# Minibinder variants against phosphocarrier protein HPr

Target, bacterial HPr: MLERKITIQNKLGIHARPASLLAKEAIKFKSQCFVIKKGNKFNCKSIMSILSMGGKQGEEVSLEILGEDEREAFESLIALFESNFGE

Starting minibinder, 94 residues: GKIGPWRKGPYKGYTLTFRFSLKDDKLYLKFILEDENGNVVRLNAIIDKNGNAEIDIRVDKGFKLTKELEAYLYELVEVFIEHYDLVKAELEAQ

Predicted structure:
């Protein structure tokens, strides 16, 4: 299992576009992919789950990845967060 | 689901409520964007498997629908059109 704390830097937070990019990337992997916000788990493979998380600029979340391809999934999803989903 | 209220940016002070359902292979999306005074704009969309969308927007008299807010609402619909299969599968699993 791989885990990392991430601070959301997007001006509008994790709105519809970042949520779709996160889900589109996460579904490529067999691993379980979750974002943890204030003790609640949100499935990265679900646009509805990520949109409901509503991560705001400045909020700290944790990315949690578990599975046989967890290293590849971790590297890919971290790159999305670090690039602020291209925003 | 529910997002907000936002503390910064063009959506400051607004809250988005959303609800999704699936009927006859069509996605039914309801978005309600509420200002600090309780005024709302309601966006209802029906999306089919072919990428077609029917959109209805109704704005309360006291709600100021800015370009930024309108763009946000249409972006939501566009995202769900693009991800029809994923969203349908998620709703079917409920």
């Amino acid at each position: 299992m791989l885990e990392r704390k991430i601070t959301i830097q997007n001006k509008l937070g994790i709105h519809a576009r970042p949520a779709s990019l996160l889900a589109k990337e996460a579904i490529k992997f067999k691993s379980q992919c979750f974002v943890i916000k204030k003790g609640n788990k949100f499935n990265c493979k679900s646009i509805m789950s990520i949109l409901s998380m509503g991560g705001k600029q400045g909020e700290e979340v944790s990315l949690e990845i578990l599975g046989e391809d967890e290293r590849e999934a971790f590297e890919s999803l971290i790159a999305l967060f670090e690039s602020n989903f291209g925003e | 689901g529910k997002i907000g209220p936002w503390r910064k940016g063009p959506y400051k002070g607004y809250t988005l409520t959303f609800r999704f359902s699936l009927k006859d292979d069509k996605l039914y999306l309801k978005f309600i964007l509420e200002d600090e005074n309780g005024n709302v704009v309601r966006l209802n969309a029906i999306i089919d498997k072919n990428g077609n969308a029917e959109i209805d927007i109704r704005v309360d008299k006291g709600f100021k629908l800015t370009k930024e807010l309108e763009a946000y609402l249409y972006e939501l619909v566009e995202v769900f059109i693009e991800h029809y299969d994923l969203v349908k599968a998620e709703l079917e699993a409920q």

The site on HPr was largely helical. Its hydrophobic patch of Ala16, Ile47, Met48 and Leu51 was bordered by the polar His15, Arg17, Ser20, Lys24 and Ser46. The binder covered it with helix 1 and strand 2, while strand 1 lay near the target's loops.

All structures were computed, and every change in binding is a prediction rather than a measurement. Each variant was built on and compared with the reference, the best design up to that point. Below, target residues are marked HPr, and all others belong to the binder.

## Glu90Asp and Gln94Met

Glu90 in helix 1 hydrogen-bonded to HPr Ser46 and lay against HPr Met48, which the terminal Gln94 only grazed. With Glu90Asp and Gln94Met, the predicted interaction was essentially undisturbed, and neither was kept. The shorter Asp90 preserved the hydrogen bond, while Met94 settled against HPr Met48 without evident benefit.

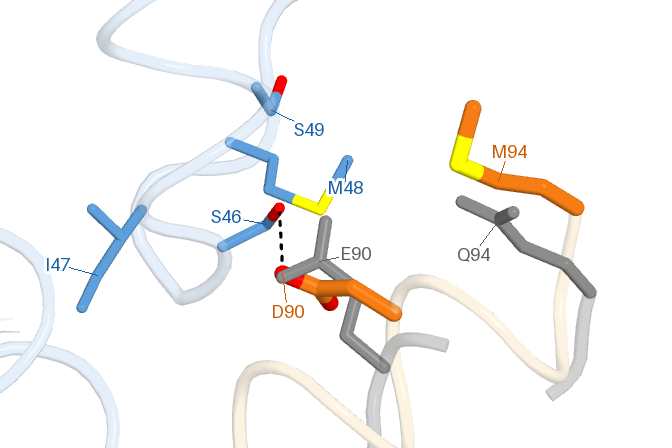
Glu90Asp and Gln94Met near HPr Ser46 and Met48, with old side chains gray, new ones orange and target residues blue. Only one of the repeated predictions is pictured each time, with dashes for its possible hydrogen bonds; only those that persist from model to model count as bonds in the text.

## Phe20Ala and Tyr72Glu

Phe20 in strand 2 rested on HPr Met48, and Tyr72 in helix 1 brushed HPr His15, Ala16 and Leu51. Phe20Ala with Tyr72Glu left the modelled hold on the target far tighter, and this variant became the reference.

Glu72 hydrogen-bonded to HPr His15 and the backbone of HPr Ala16, a plausible fit for a carboxylate. Ala20 hardly reached HPr Met48, but Phe18 and Phe80 took up that contact. The pairing left each mutation's share unresolved.

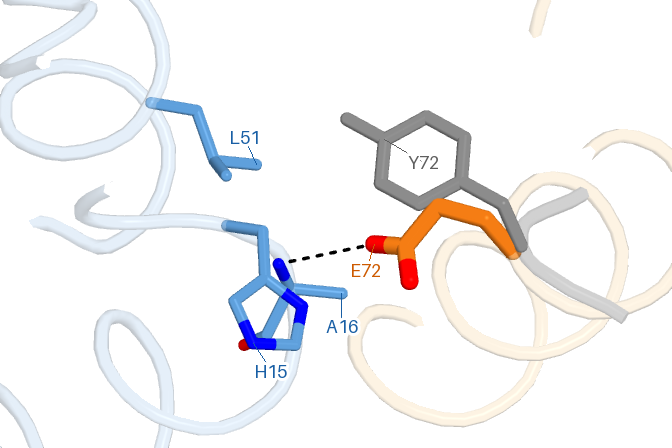
Tyr72Glu beside HPr His15, Ala16 and Leu51.

## Lys8Tyr

Lys8Tyr replaced a strand 1 lysine that skimmed HPr Lys11 and Gln57. In this binder, it did not appreciably alter predicted binding and was set aside. Tyr8 hydrogen-bonded to the backbone of HPr Gly54 and leaned on HPr Lys56, but these peripheral contacts apparently added little.

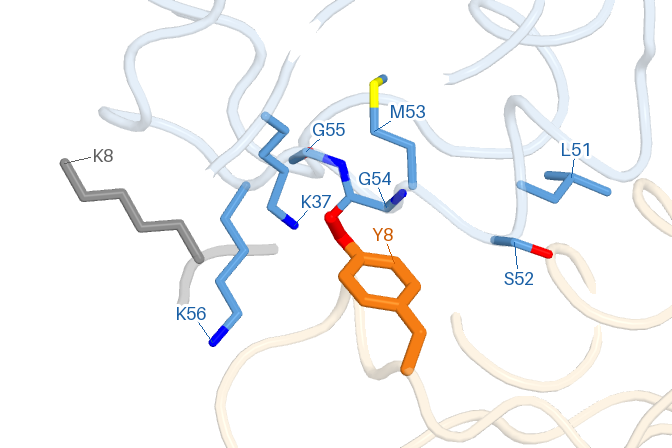
Lys8Tyr near HPr Gly54 and Lys56, with the old binder overlaid on the new pose.

## Val40Thr

Val40 in strand 4 had no consistent contact with the target. Given Val40Thr, the variant was expected to roughly equal the reference in binding, so valine stayed. The similarly shaped threonine also lay outside the interface, which probably explains the result.

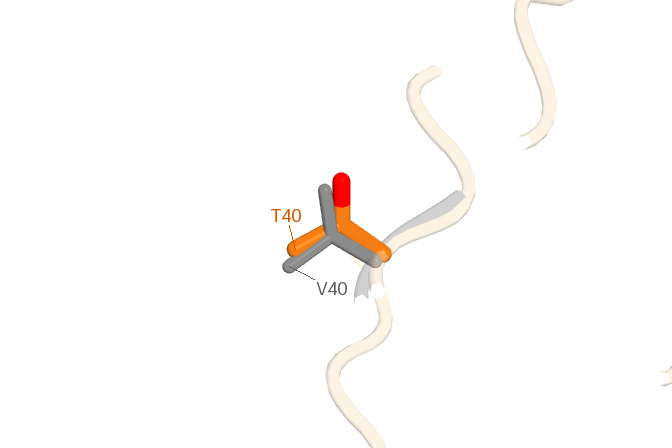
Val40Thr, with no target residue near enough to show.

## Arg7Gln

Arg7 in strand 1 lightly touched HPr Lys56, another positive side chain. For the binder carrying Arg7Gln, the computed association was on par with the reference, which was retained. Gln7 hydrogen-bonded to HPr Ser52, yet removing the like charge and adding this bond brought no evident net gain.

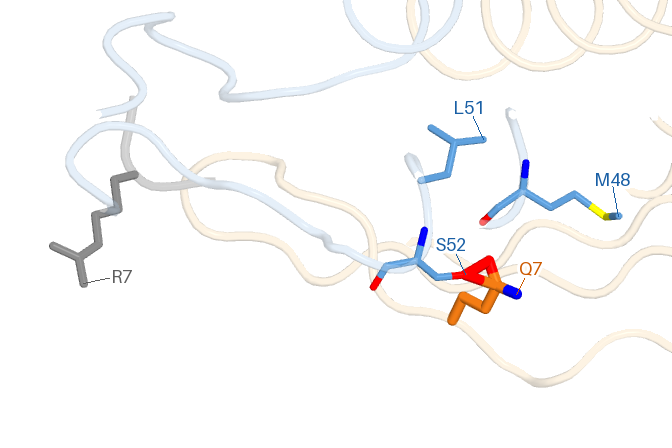
Arg7Gln near HPr Met48, Leu51 and Ser52, with the old binder overlaid on the new pose.

## Leu86Val and Glu90Tyr

In helix 1, Leu86 grazed HPr Ile27, while Glu90 hydrogen-bonded to HPr Ser46. The variant with Leu86Val and Glu90Tyr was predicted to perform far worse than the reference and was dropped. Val86 made only faint contacts. Tyr90 still lay against HPr Met48, but Leu91 no longer did. The hydrogen bond to HPr Ser46 was also gone, a plausible cause that this pair could not isolate.

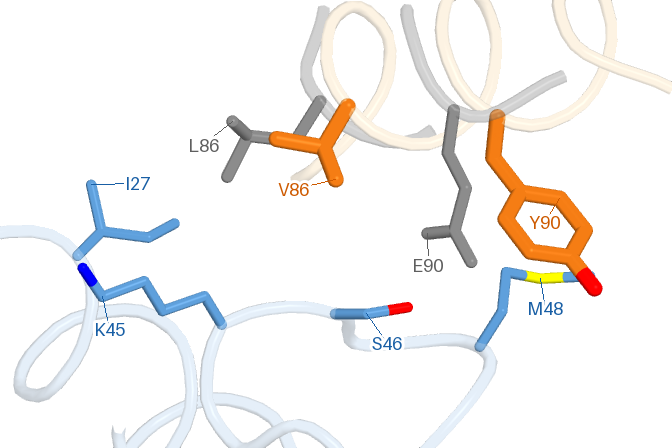
Leu86Val and Glu90Tyr with HPr Ile27, Lys45, Ser46 and Met48.

## Glu72Leu

Glu72Leu removed the helix 1 carboxylate that bonded to HPr His15 and the HPr Ala16 backbone. Due to this mutation, the predicted interaction was severely undermined, so Glu72 stayed. Leucine's side chain cannot hydrogen-bond and found no lasting contact, suggesting that this spot needed a polar partner.

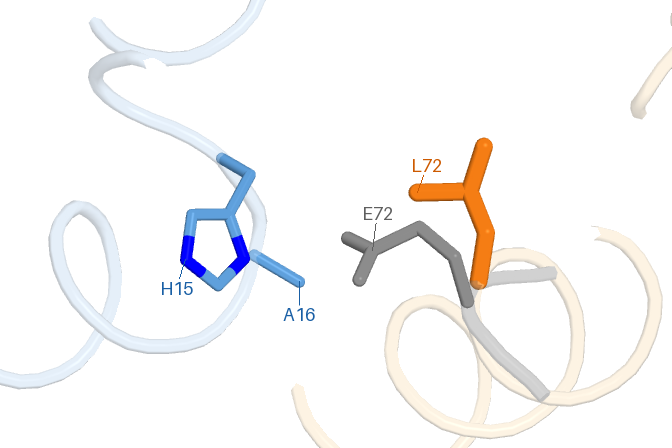
Glu72Leu beside HPr His15 and Ala16.

## Gly1Tyr and Glu90His

The terminal Gly1 just reached HPr Ser52, and Glu90 engaged HPr Ser46 and Met48. Gly1Tyr with Glu90His left the modelled hold far looser than the reference's, and both were discarded. Tyr1 lay against HPr Met48 and Ser52. His90 still met HPr Met48 but lacked the bond to HPr Ser46, a loss that extra packing may have been unable to offset.

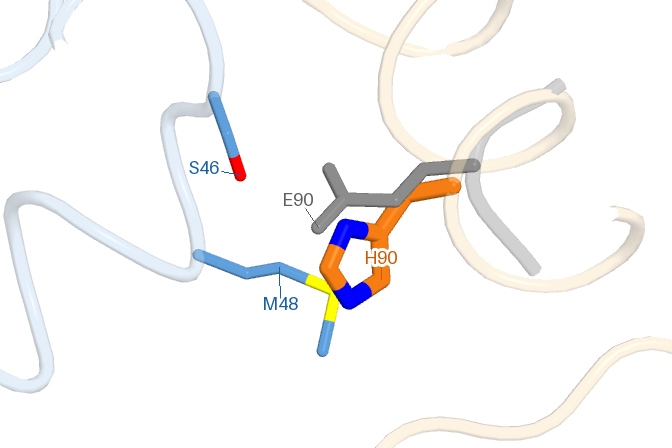
Glu90His beside HPr Ser46 and Met48.

## Leu76Trp

Leu76 in helix 1 sat against HPr Ala16 and Leu51. Leu76Trp reduced predicted binding and was not kept. Trp76 had the same partners, and Glu82 gained packing with HPr Lys24, so the contacts did not explain the decline. The bulky indole may have fitted less comfortably.

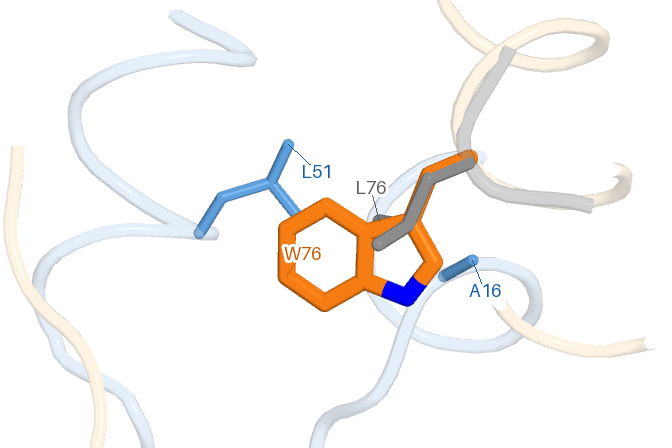
Leu76Trp with HPr Ala16 and Leu51.

## Phe18Asp and Phe80Ile

Phe18 in strand 2 and Phe80 in helix 1 both covered HPr Met48 and Leu51. Given Phe18Asp and Phe80Ile, the variant was expected to fall far short of the reference in binding and was dropped. Neither new residue reached HPr Leu51. Asp18 put a charge against the hydrophobic HPr Met48, which Ile80 only grazed and Val87 and Glu90 no longer covered. Either the charge or the lost aromatic surface could have been responsible.

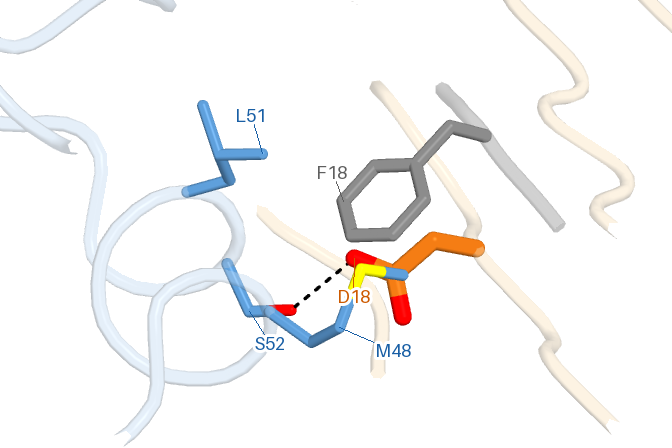
Phe18Asp near HPr Met48, Leu51 and Ser52.

## Glu90Ser

Glu90Ser shortened the helix 1 side chain that engaged HPr Ser46 and Met48. For this binder, the computed association was strongly disfavored relative to the reference, so Glu90 stayed. Ser90 scarcely reached either partner. Serine, tyrosine and histidine had all lost the bond to HPr Ser46, whereas aspartate kept it, pointing to a need for a carboxylate here.

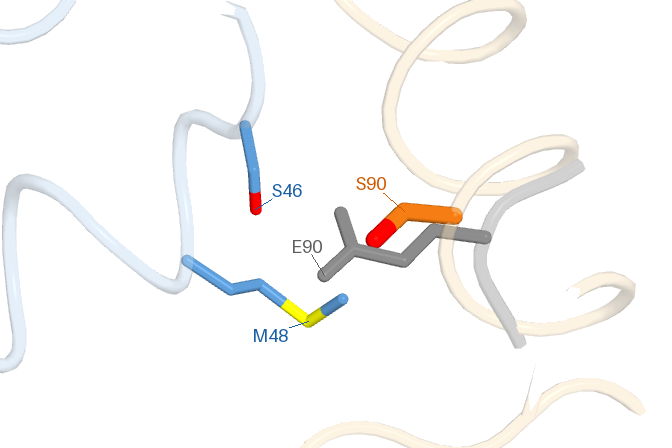
Glu90Ser beside HPr Ser46 and Met48.

## Phe80Asn

Phe80Asn put a small amide in place of the helix 1 ring covering HPr Met48 and Leu51. The variant was predicted to perform far worse than the reference and was rejected. It could not be placed reliably on the target, leaving its contacts unknown. Asparagine was presumably a poor match for the hydrophobic patch.

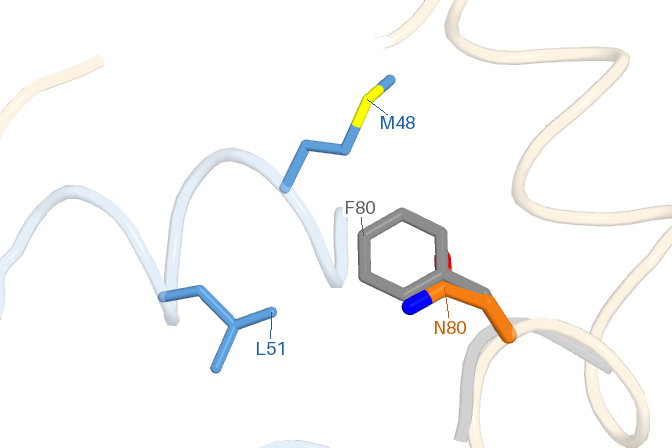
Phe80Asn near HPr Met48 and Leu51, with the variant overlaid on the earlier pose.

## Ile3Trp

Ile3, in the N-terminal loop, rested on HPr Leu51. Due to Ile3Trp, the predicted interaction was reinforced, and this variant became the reference.

Trp3 itself made no persistent target contact, so the benefit was probably indirect. The binder shifted, bringing Arg7 against HPr Met48, Pro10 against HPr Gly54 and Tyr11 against HPr His15.

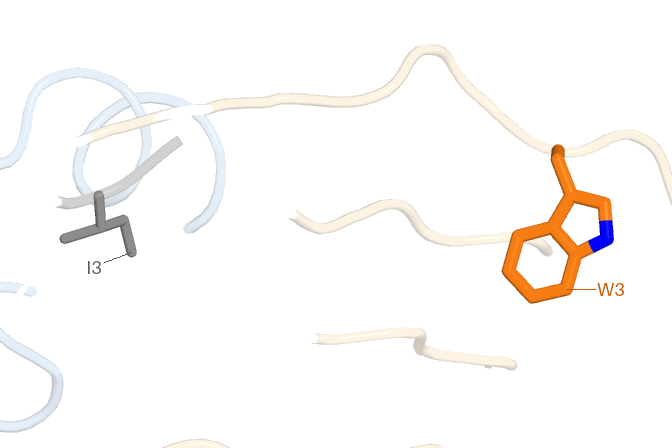
Ile3Trp, with the old binder overlaid on the new pose and no target residue near enough to show.

## Val79Leu and Phe80Met

In helix 1, Val79 contacted HPr Ala16, Ser20 and Ile47, and Phe80 now spanned HPr Ile47, Met48 and Leu51. Val79Leu with Phe80Met left the modelled hold looser, and the reference stood. Leu79 additionally reached HPr Leu51, but Met80 retained only HPr Ile47, and Glu72 lost its bond to HPr His15. Both replacements were hydrophobic, so shape probably mattered too.

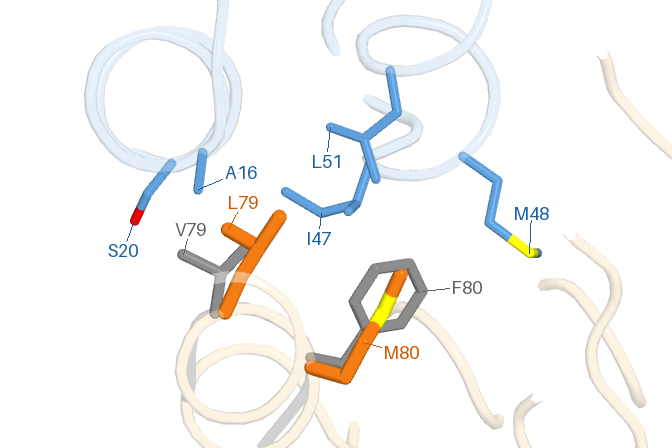
Val79Leu and Phe80Met with HPr Ala16, Ser20, Ile47, Met48 and Leu51.

## Arg7Val

In the shifted pose, Arg7 of strand 1 lay along HPr Met48. In this binder, Arg7Val reduced predicted binding and was not kept. Val7 touched HPr Ser52 instead, while Val87 lost HPr Met48 and Tyr11 lost its packing with HPr Ala16. Since glutamine had been tolerated, albeit before the shift, length may have mattered more than charge.

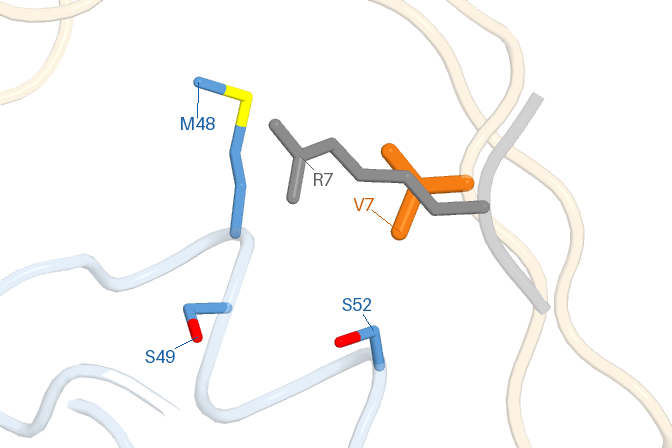
Arg7Val near HPr Met48, Ser49 and Ser52.

## Glu75Ala and His83Thr

In helix 1, Glu75 brushed HPr Ala16 and Arg17, while His83 hydrogen-bonded to HPr Ser20 and rested on HPr Ala23 and Lys24. Given Glu75Ala and His83Thr, the variant was expected to fall short of the reference and was dropped. Both smaller residues made only glancing contacts, and Glu72 lost its bond to the HPr Ala16 backbone. The missing hydrogen bonds probably contributed, though neither mutation was tested alone.

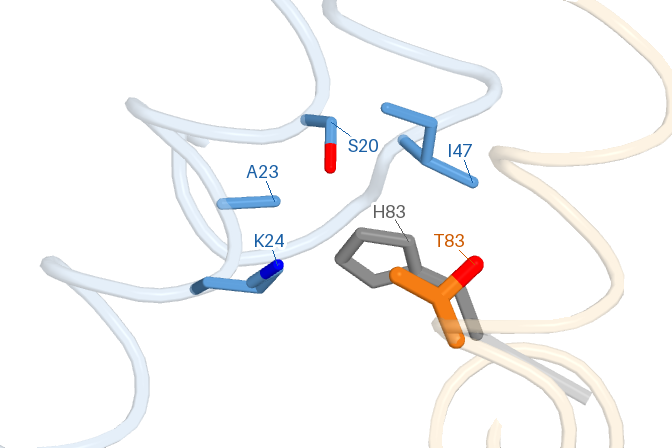
His83Thr with HPr Ser20, Ala23, Lys24 and Ile47.

## Leu76Phe

Leu76 in helix 1 still sat against HPr Ala16 and Leu51. For the binder carrying Leu76Phe, the computed association was strongly disfavored, so leucine stayed. Phe76 kept both partners, but Pro10 parted from HPr Gly54 and Tyr11 from HPr Ala16. A new bond between Glu75 and HPr His15 did not compensate. Like tryptophan, phenylalanine was probably too bulky here.

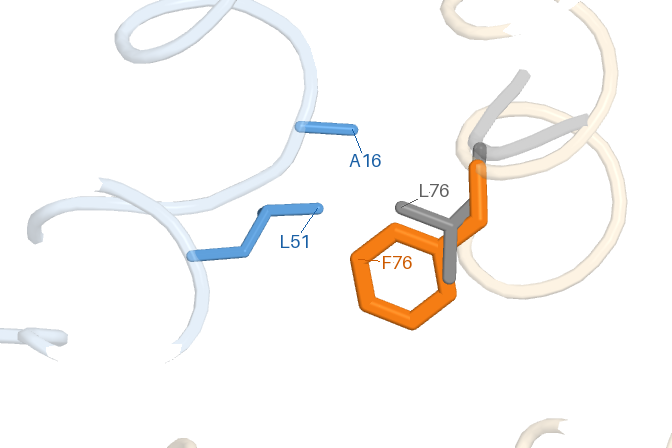
Leu76Phe with HPr Ala16 and Leu51.

## Pro10His and Leu86Val

Pro10 in strand 1 lay against HPr Gly54, and Leu86 in helix 1 against HPr Ile27. The variant with Pro10His and Leu86Val was predicted to perform better than the reference and replaced it.

His10 contacted both HPr Gly54 and Lys56, whereas Val86 only skimmed HPr Ile27, Lys45 and Ser46. Tyr11 traded HPr Ala16 and Leu51 for HPr Leu12. Broader coverage of the target's loops may have helped, but neither mutation could be credited alone.

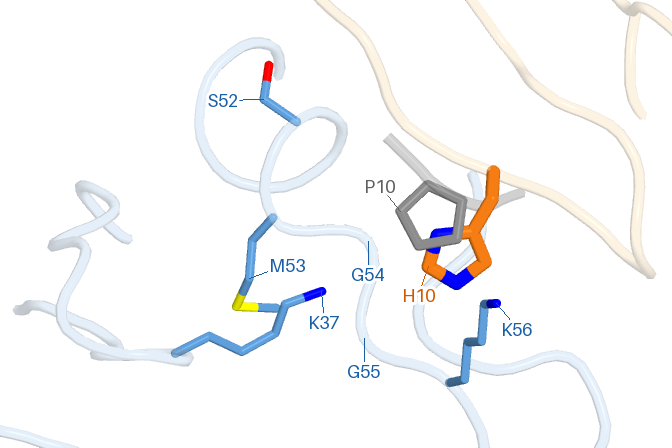
Pro10His near HPr Gly54, Gly55 and Lys56.

## Final design

The best design overall carried Ile3Trp, Pro10His, Phe20Ala, Tyr72Glu and Leu86Val. Its interface was modelled with confidence, and it was predicted to bind far better than the start.

Final sequence: GKWGPWRKGHYKGYTLTFRASLKDDKLYLKFILEDENGNVVRLNAIIDKNGNAEIDIRVDKGFKLTKELEAELYELVEVFIEHYDVVKAELEAQ

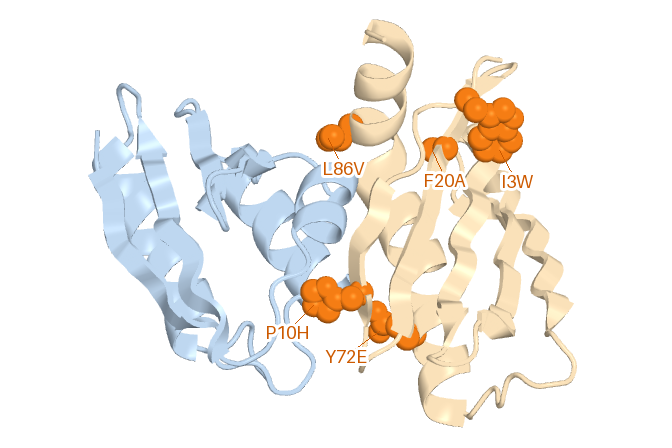
The final complex, with HPr pale blue, the binder pale orange and side chains that differ from the start as orange spheres.

## What HPr wants from a binder

The predictions favored well-fitted hydrophobic cover for HPr Ala16, Ile47, Met48 and Leu51, supplied by aromatic Phe18 and Phe80 and aliphatic Leu76 and Val79. They also favored a carboxylate on either side: position 72 for HPr His15 and the HPr Ala16 backbone, and position 90 for HPr Ser46. In the final model, His83 bonded to HPr Ser20, Glu75 paired with HPr Arg17, and the untested Glu82 paired with HPr Arg17 and Lys24. At the edge, the preferred design had tryptophan at 3, a long side chain at 7 and histidine at 10.

The predictions argued against aromatic bulk at 76, replacing the central phenylalanines with smaller or polar residues, and giving up the hydrogen bonds at 72 or 90.